Designing a minibinder against 7,8-dihydroneopterin aldolase

The surface this binder covers on 7,8-dihydroneopterin aldolase from Bradymonadales is a stretch of strand and a neighboring short helix and loop, where hydrophobic side chains lie among charged ones. The binder, 87 residues long, meets it mainly with the first two of its three helices.

Target sequence: MMFIFVEKLEFIGSHGFYEVERREGRRFQVDLKVHLGELLAVRDDKLEHTLDYRSLAEIIVAVGTGESYKLVERMGDEILTRVFDQHSAVLSADLTIRKFATEVPGDPECVGIQMQRKRPTI

Starting binder sequence: GLRGMTDRQLVDVLMELLRQIFQFRSKGAITKEEFPKVQAESIRQVKSRRATKAEKVAVLEELRALIAELRAKARRIARARGGSPSQ

A model of the two together, with the target as the first chain:
């Protein structure tokens, strides 16, 4: 079993249920881990023959700094959809999205979601 | 000052400065195309493991100068639209 991951990727994005959140922007932090089969070839030391973690980071940044979403879950769904569509070798993915500076009782450091997705079998 | 901060504290300052710059999009002072470029470059510089603290601080000071520039530009745009300057 092989993993490729990106951790603590940060950006300012226009995502949130309230208009003020979308207008003012919020800090987001993303972790993404993808699970690959053991058969991805690393024997020939060629980048085009493995999943490049740069492509994962590019997907996250493109989605996170692109179209505005009211729900963080919608942003997460788009990230995972692109990962699975662009990389047929991905068997499953674990995604965490954190949002900072929210007006939530107790003033937590951040709030967020975690999503897990498996490639459909059969 | 900034020179007395940890690397983590400098990143926190960076992200807040970027959020402040982001707000000038709605005022027309920076475009939707310009902001991501500023964000990507400044994050790369401040999170660089190879950059010195002095280099990271210089990036943050440049962002503070940009905010002042954008504030002045937003005031000019507001006056051109016939509104009173609001600050």
């Amino acid at each position: 079993m092989m993993f490729i991951f990106v951790e603590k990727l940060e950006f300012i994005g226009s995502h949130g249920f309230y208009e003020v959140e979308r207008r003012e922007g919020r800090r987001f932090q993303v972790d993404l881990k993808v699970h690959l089969g053991e058969l991805l070839a690393v024997r020939d030391d060629k980048l085009e023959h493995t999943l490049d973690y740069r492509s994962l980071a590019e997907i996250i940044v493109a989605v996170g700094t692109g179209e505005s979403y009211k729900l963080v879950e919608r942003m997460g769904d788009e990230i995972l959809t692109r990962v699975f569509d662009q990389h047929s070798a991905v068997l499953s993915a674990d995604l965490t999205i954190r949002k900072f500076a929210t007006e939530v009782p107790g003033d937590p450091e951040c709030v967020g979601i975690q999503m897990q997705r498996k490639r459909p079998t059969i | 000052g900034l020179r007395g901060m940890t690397d983590r504290q400098l990143v926190d300052v960076l992200m807040e400065l970027l959020r402040q710059i982001f707000q000038f999009r709605s005022k027309g002072a920076i475009t939707k195309e310009e902001f991501p470029k500023v964000q990507a470059e400044s994050i790369r510089q401040v999170k660089s493991r190879r950059a010195t603290k002095a280099e990271k601080v210089a990036v943050l000071e440049e962002l503070r100068a940009l905010i002042a520039e954008l504030r002045a530009k937003a005031r000019r745009i507001a006056r051109a639209r016939g509104g009173s300057p609001s600050q």

Every structure and outcome here is a computed, presumably reasonable guess, and none has been measured. Each step makes one or more replacements in the incumbent, the best design so far, and is compared with it. Replacements always refer to the binder.

1. Is Q39E worth synthesizing for tighter binding? No, it is predicted to bind far worse. In helix 2, the binder's Q39 rests on target F11 and I12 and hydrogen bonds to the I12 backbone. Glutamate is nearly the same shape, but it is charged and lacks the amide's hydrogen donor. The binder shifts to a different pose, with E39 forming a salt bridge to target R27, apparently a poor exchange.

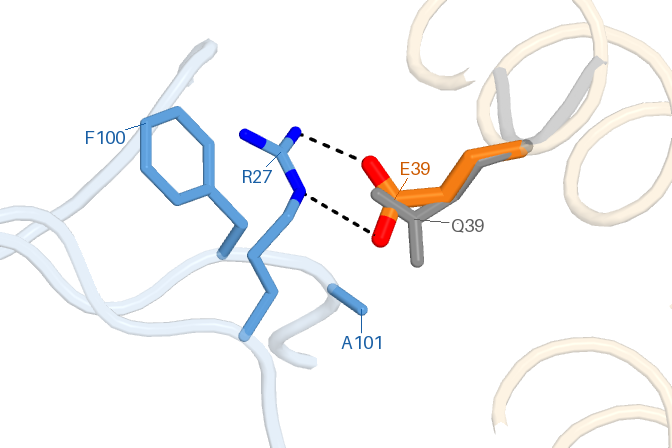
Q39E with target R27, F100 and A101, the old binder laid onto the new pose; the old side chain is gray, the new one orange and the target's residues blue. These views use one predicted model apiece and draw its polar contacts as dashes; the description keeps to bonds found in a majority of the models.

2. Might R8I be expected to bind the target more poorly? No, predicted binding is similar. The binder's R8, in helix 1, sits near the like charge of target R27. Isoleucine removes that pairing but finds no lasting contact, which suggests the repulsion costs little. The incumbent stays.

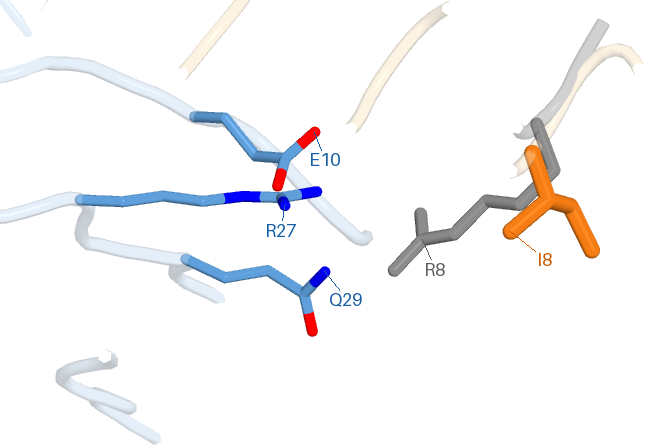
R8I with target E10, R27 and Q29.

3. Could D12A+M15L weaken the interaction? Yes, a large weakening is predicted. In helix 1, binder D12 forms a salt bridge with target R27, while binder M15 lies across target E10, F11, I12 and R27. The variant has no reliable placement on the target. Losing the charge could be responsible, as could trading flexible methionine for shorter, branched leucine.

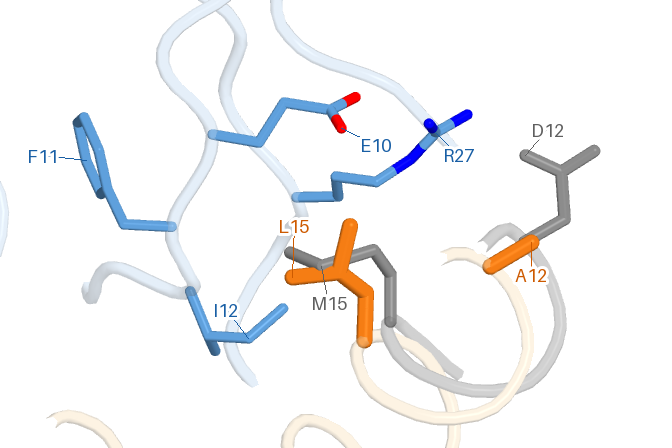
D12A+M15L with target E10, F11, I12 and R27.

4. Is R19I likely to gain or lose affinity? It is predicted to lose affinity. The binder's R19, in helix 1, lies against target I12 and G25, close to the positive R26. Isoleucine touches all of these without the charge conflict. Binder L18 also gains contact with target I12, and binder Q23 a hydrogen bond to the backbone of target E24. These apparent gains do not explain the loss.

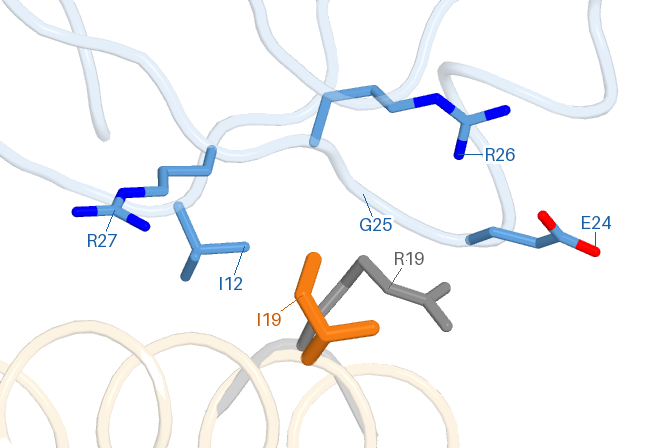
R19I with target I12, E24, G25, R26 and R27.

5. Would F22W be worth making for a tighter complex? No, it is expected to bind worse. The ring of binder F22, in helix 1, covers target I12, S14, E24 and G25. Tryptophan keeps these contacts except for E24. Binder R19 gains a hydrogen bond to the backbone of target E24, but binder Q39 loses its packing on target I12. The larger ring may disturb the fit of its neighbors.

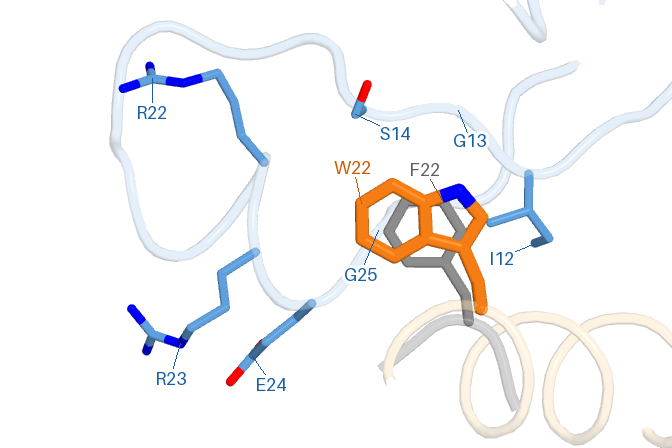
F22W with target I12, S14, E24 and G25.

6. Might V11I+K27E bind more poorly? No, binding should be about the same in the model. Binder position 11, in helix 1, only grazes target E10 and R27 as either valine or isoleucine. Binder position 27, in a loop, makes no stable contact with either charge. Both seem too peripheral to matter, and neither replacement is kept.

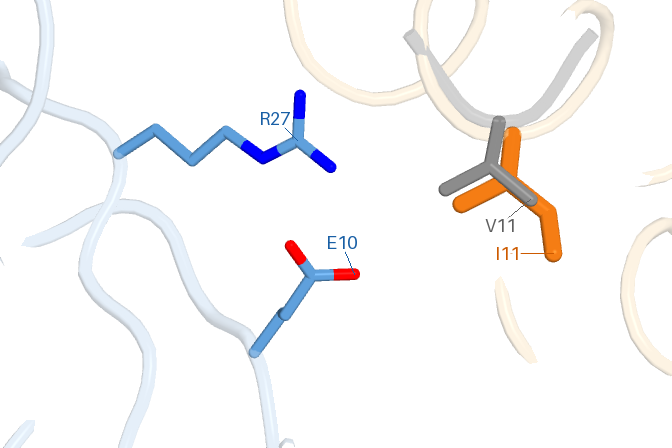
V11I with target E10 and R27.

7. Could A40F+E62S+G83L weaken the interaction? That is unlikely, as it is predicted to strengthen it. Binder A40, in helix 2, has no steady contact, whereas phenylalanine reaches target F11 on the strand and V61 and T65 on a helix. Binder positions 62 and 83, in helix 3, stay off the target. An aromatic ring on this largely nonpolar patch is the plausible source of the gain, though no variant isolates it. All three replacements enter the incumbent.

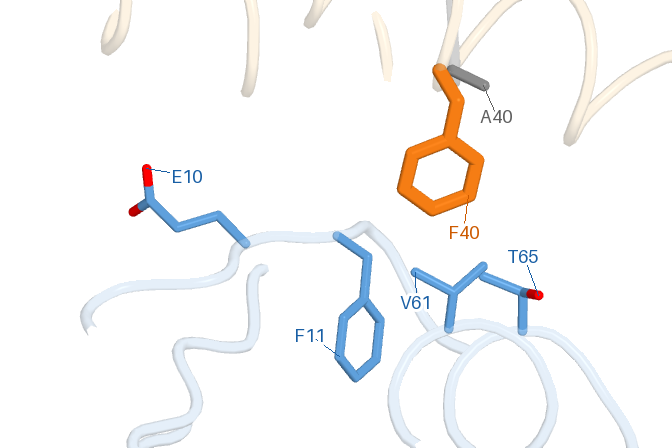
A40F with target F11, V61 and T65.

8. Should L18Y+R19K+Q23E gain or lose affinity? It is predicted to lose a great deal. Along helix 1, binder L18 brushes target I12, binder R19 lies on target I12 and G25, and binder Q23 rests against target E24. The variant finds no dependable pose. A glutamate beside target E24 may be repelled, and tyrosine may crowd I12, but the causes cannot be separated.

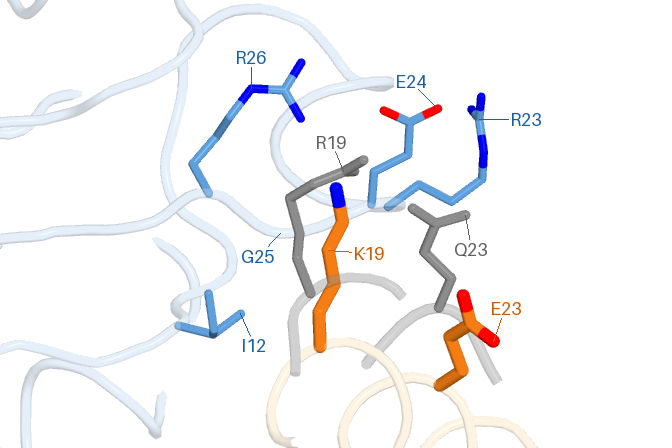
R19K+Q23E with target I12, E24, G25 and R26.

9. Is M15Q+F22S worth synthesizing for tighter binding? No, far weaker binding is predicted. Binder M15 and F22 together cover the target from E10 to S14 and from E24 to G25, and both touch I12. With glutamine and serine, the model cannot place the binder with confidence. Making both residues polar, and one much smaller, probably strips away the hydrophobic cover of target I12.

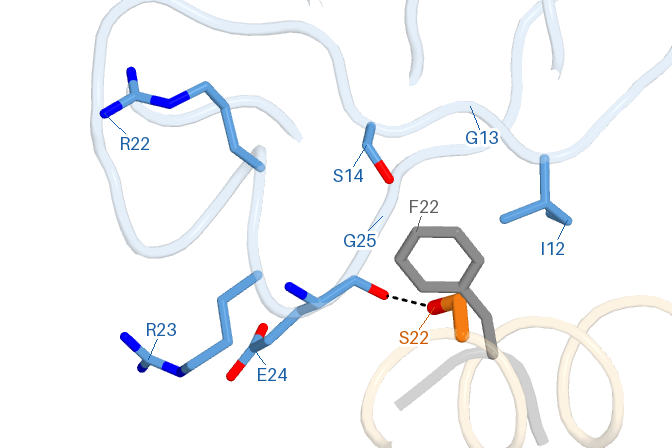
F22S with target I12, S14, E24 and G25.

10. Might R19Y be expected to bind more poorly? Yes, much poorer binding is expected. Tyrosine keeps the arginine's contact with target G25 and both touches and hydrogen bonds to target E24, but it leaves target I12. Isoleucine keeps I12 and is also unfavorable, so that lost contact cannot be the whole story. Arginine's length and positive charge may suit a site near the acidic E24.

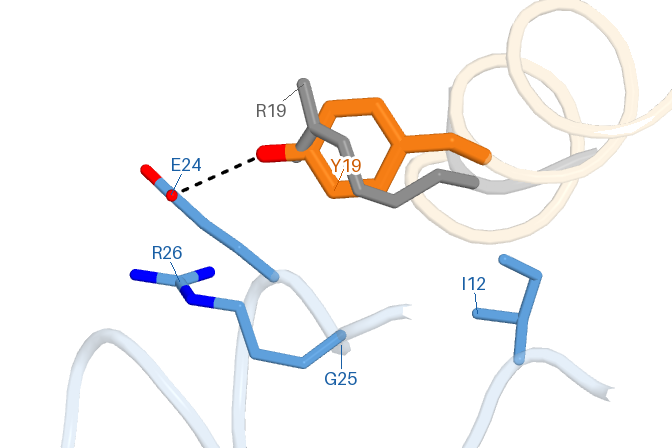
R19Y with target I12, E24, G25 and R26.

11. Could Q39L+F40K weaken the interaction? Yes, the prediction is a severe weakening. Leucine at binder position 39 still sits on target F11 and I12, but its side chain cannot make the hydrogen bond to the I12 backbone. Lysine at position 40 gives up the ring's hold on target F11, V61 and T65. Either loss could account for the result.

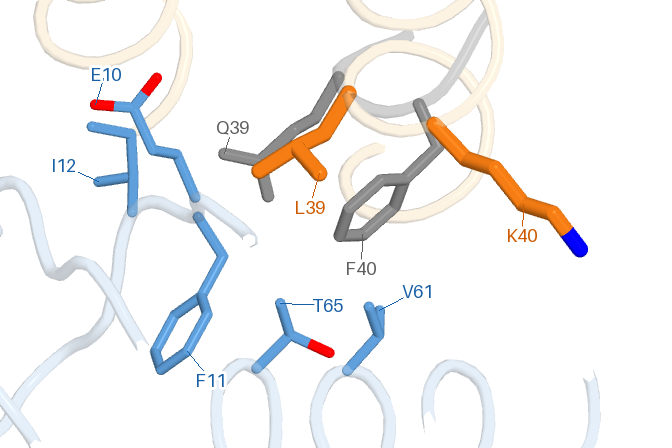
Q39L+F40K with target F11, I12, V61 and T65.

12. Is F40L+I43M likely to gain or lose affinity? A large loss is predicted. Leucine only skims target V61, where the binder's F40 spans target F11, V61 and T65. Binder position 43, also in helix 2, grazes target E10 before and after. Binder F22 and S26 pick up target R23, while binder R19 slips off target I12. Leucine may be too small to fill the patch, although the methionine could contribute too.

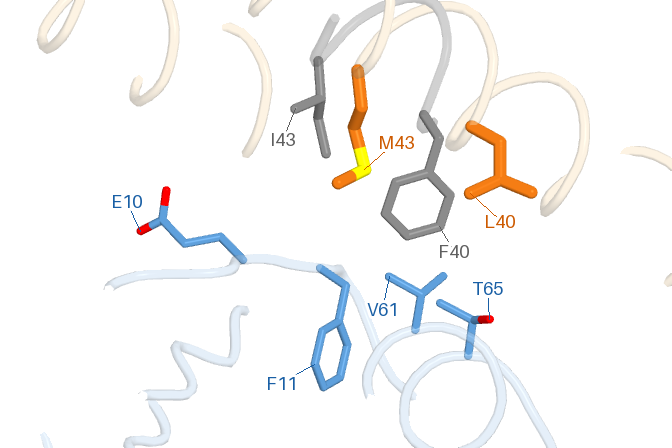
F40L+I43M with target E10, F11, V61 and T65.

13. Would K37T+A58E be worth making for tighter binding? Probably not, since predicted binding is about unchanged. Binder positions 37, in helix 2, and 58, in helix 3, have no lasting target contact before or after. The shift toward negative charge seems to go unfelt at the interface, and the incumbent stands.

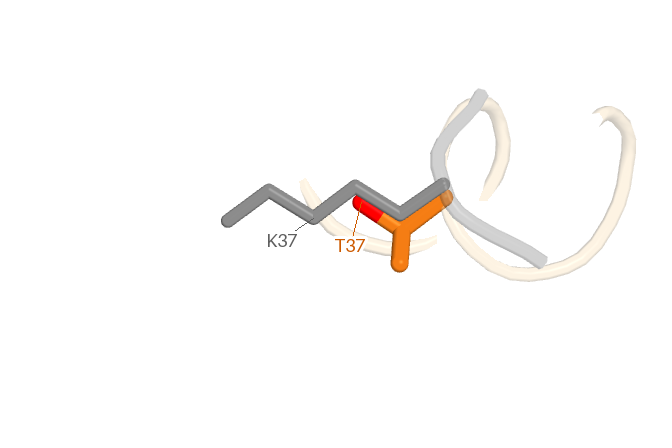
K37T, with no target residue close enough to be drawn.

14. Might F40M+K47L bind more poorly? Yes, it is expected to bind far more poorly. The replacements remove the binder's ring from target F11, V61 and T65 and, farther along helix 2, the salt bridge from binder K47 to target E10. No trustworthy pose remains. Methionine lacks the ring's broad face and leucine cannot pair with an acid, so both are plausible causes.

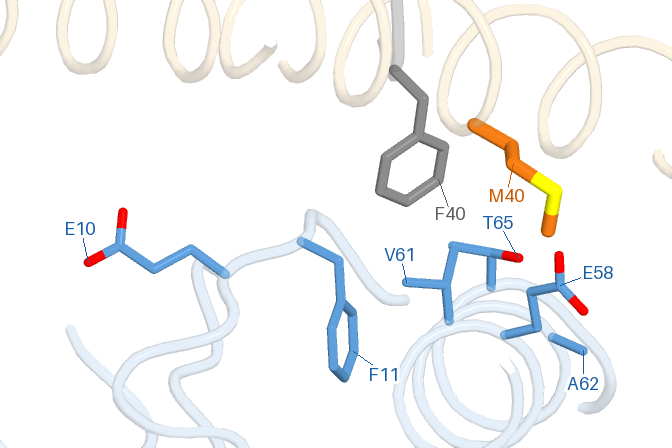
F40M with target F11, V61 and T65.

15. Could Q39N weaken the interaction? Yes, it is predicted to weaken it greatly. Asparagine preserves the hydrogen bond to the backbone of target I12 but, one carbon shorter, loses glutamine's packing on target F11 and I12. Taken with the glutamate and leucine variants, this suggests that binder position 39 needs both a neutral amide and glutamine's reach.

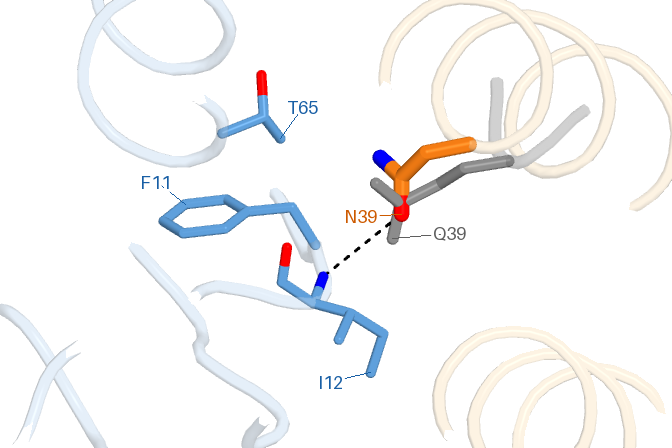
Q39N with target F11, I12 and T65.

16. Should R25I+S86D gain or lose affinity? It is predicted to gain affinity. Neither binder position 25, in helix 1, nor position 86, in the tail, holds a steady target contact before or after, so the contacts offer no explanation. An effect on overall charge or on the binder's own fold is conceivable. Both replacements join the incumbent.

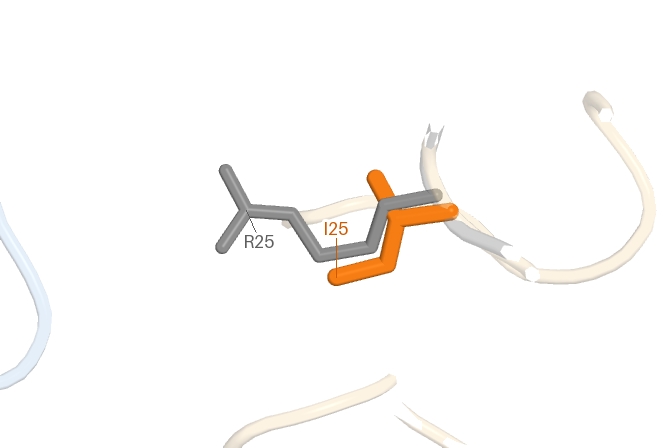
R25I, with no target residue close enough to be drawn.

17. Is Q39I+I43H worth synthesizing for tighter binding? No, it is modelled as binding far worse. Isoleucine removes the amide that ties binder position 39 to the backbone of target I12, and histidine replaces a residue that only brushes target E10. The binder's placement becomes uncertain. This fits the other results at position 39, though the histidine may share responsibility.

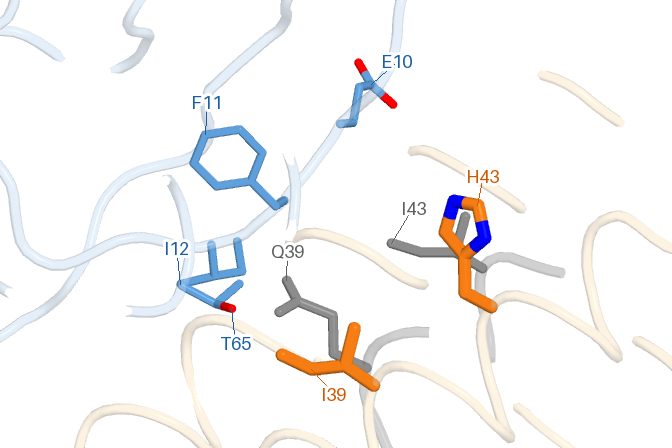
Q39I+I43H with target E10, F11 and I12.

18. Might M15E+Q39A+F40Y bind more poorly? Yes, far poorer binding is expected. All three binder residues normally touch target F11, and the variant has no convincing pose. Glutamate brings a negative charge toward target E10, alanine cannot make the hydrogen bond to target I12, and tyrosine adds a hydroxyl near target V61. Their separate effects are unknown.

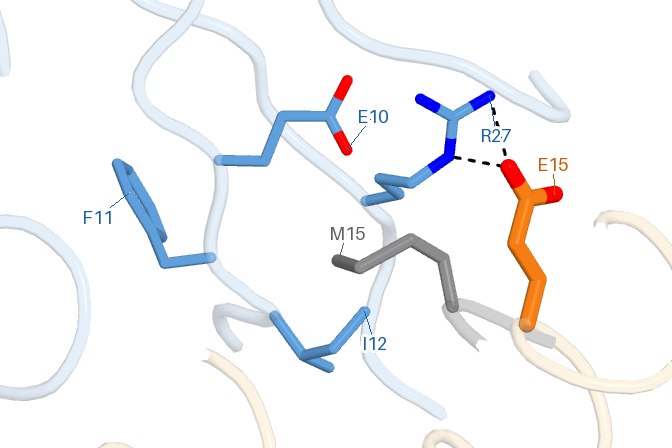
M15E with target E10, F11, I12 and R27.

19. Could P36N weaken the interaction? That is unlikely, as stronger binding is predicted. Binder P36, early in helix 2, has no steady contact, while asparagine settles against target T65. Binder K32 gains hydrogen bonds to the backbone of target T65 and G66, and binder L18 now packs against target I12. Removing the rigid proline may let this end of the helix sit closer to the target. The variant becomes the incumbent.

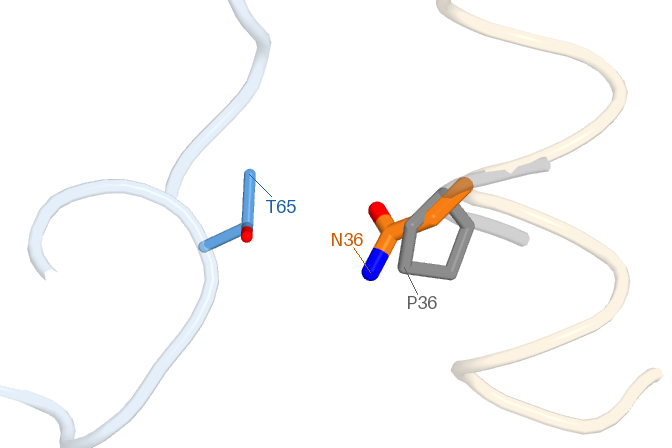
P36N with target T65.

The best design overall carries R25I+P36N+A40F+E62S+G83L+S86D. It is predicted to bind far better than the starting binder, with a confidently modelled interface.

Final binder sequence: GLRGMTDRQLVDVLMELLRQIFQFISKGAITKEEFNKVQFESIRQVKSRRATKAEKVAVLESLRALIAELRAKARRIARARGLSPDQ

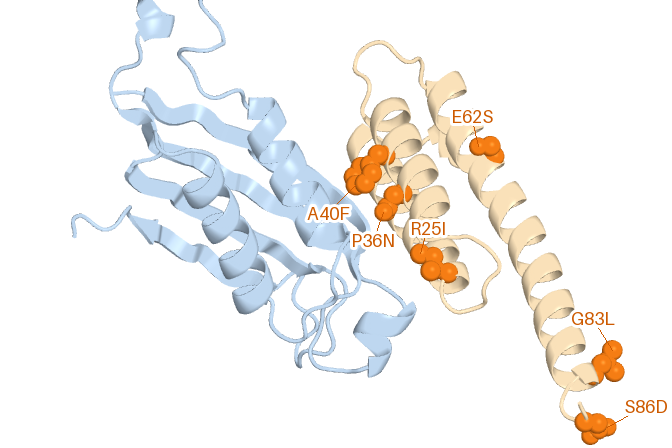
The whole final complex, with the target pale blue, the binder pale orange and the side chains that differ from the start as orange spheres.

The predictions favor a binder that surrounds target F11 and I12 with well-fitted side chains. Binder M15, L18, F22 and F35 supply hydrophobic cover for I12, with phenylalanine preferred to tryptophan at position 22. Position 39 favors glutamine, which both packs on the strand and hydrogen bonds to its backbone. Position 40 appears to favor phenylalanine, linking target F11 to V61 and T65, although it is only ever changed alongside other residues. Asparagine at position 36 extends the interface along target T65, with binder K32 reaching the backbone there.

Around this core, the favored design pairs opposite charges: binder D12 with target R27, binder K47 with target E10, and binder R19 with target E24, despite the nearby target R26. The predictions argue against shortening or charging position 39, putting isoleucine or tyrosine at 19, and combinations that shrink or add polarity to positions 15, 22 and 40. Replacements at the fringe or away from the interface are mostly neutral, though R25I+S86D shows that they can improve predicted binding without any new contact.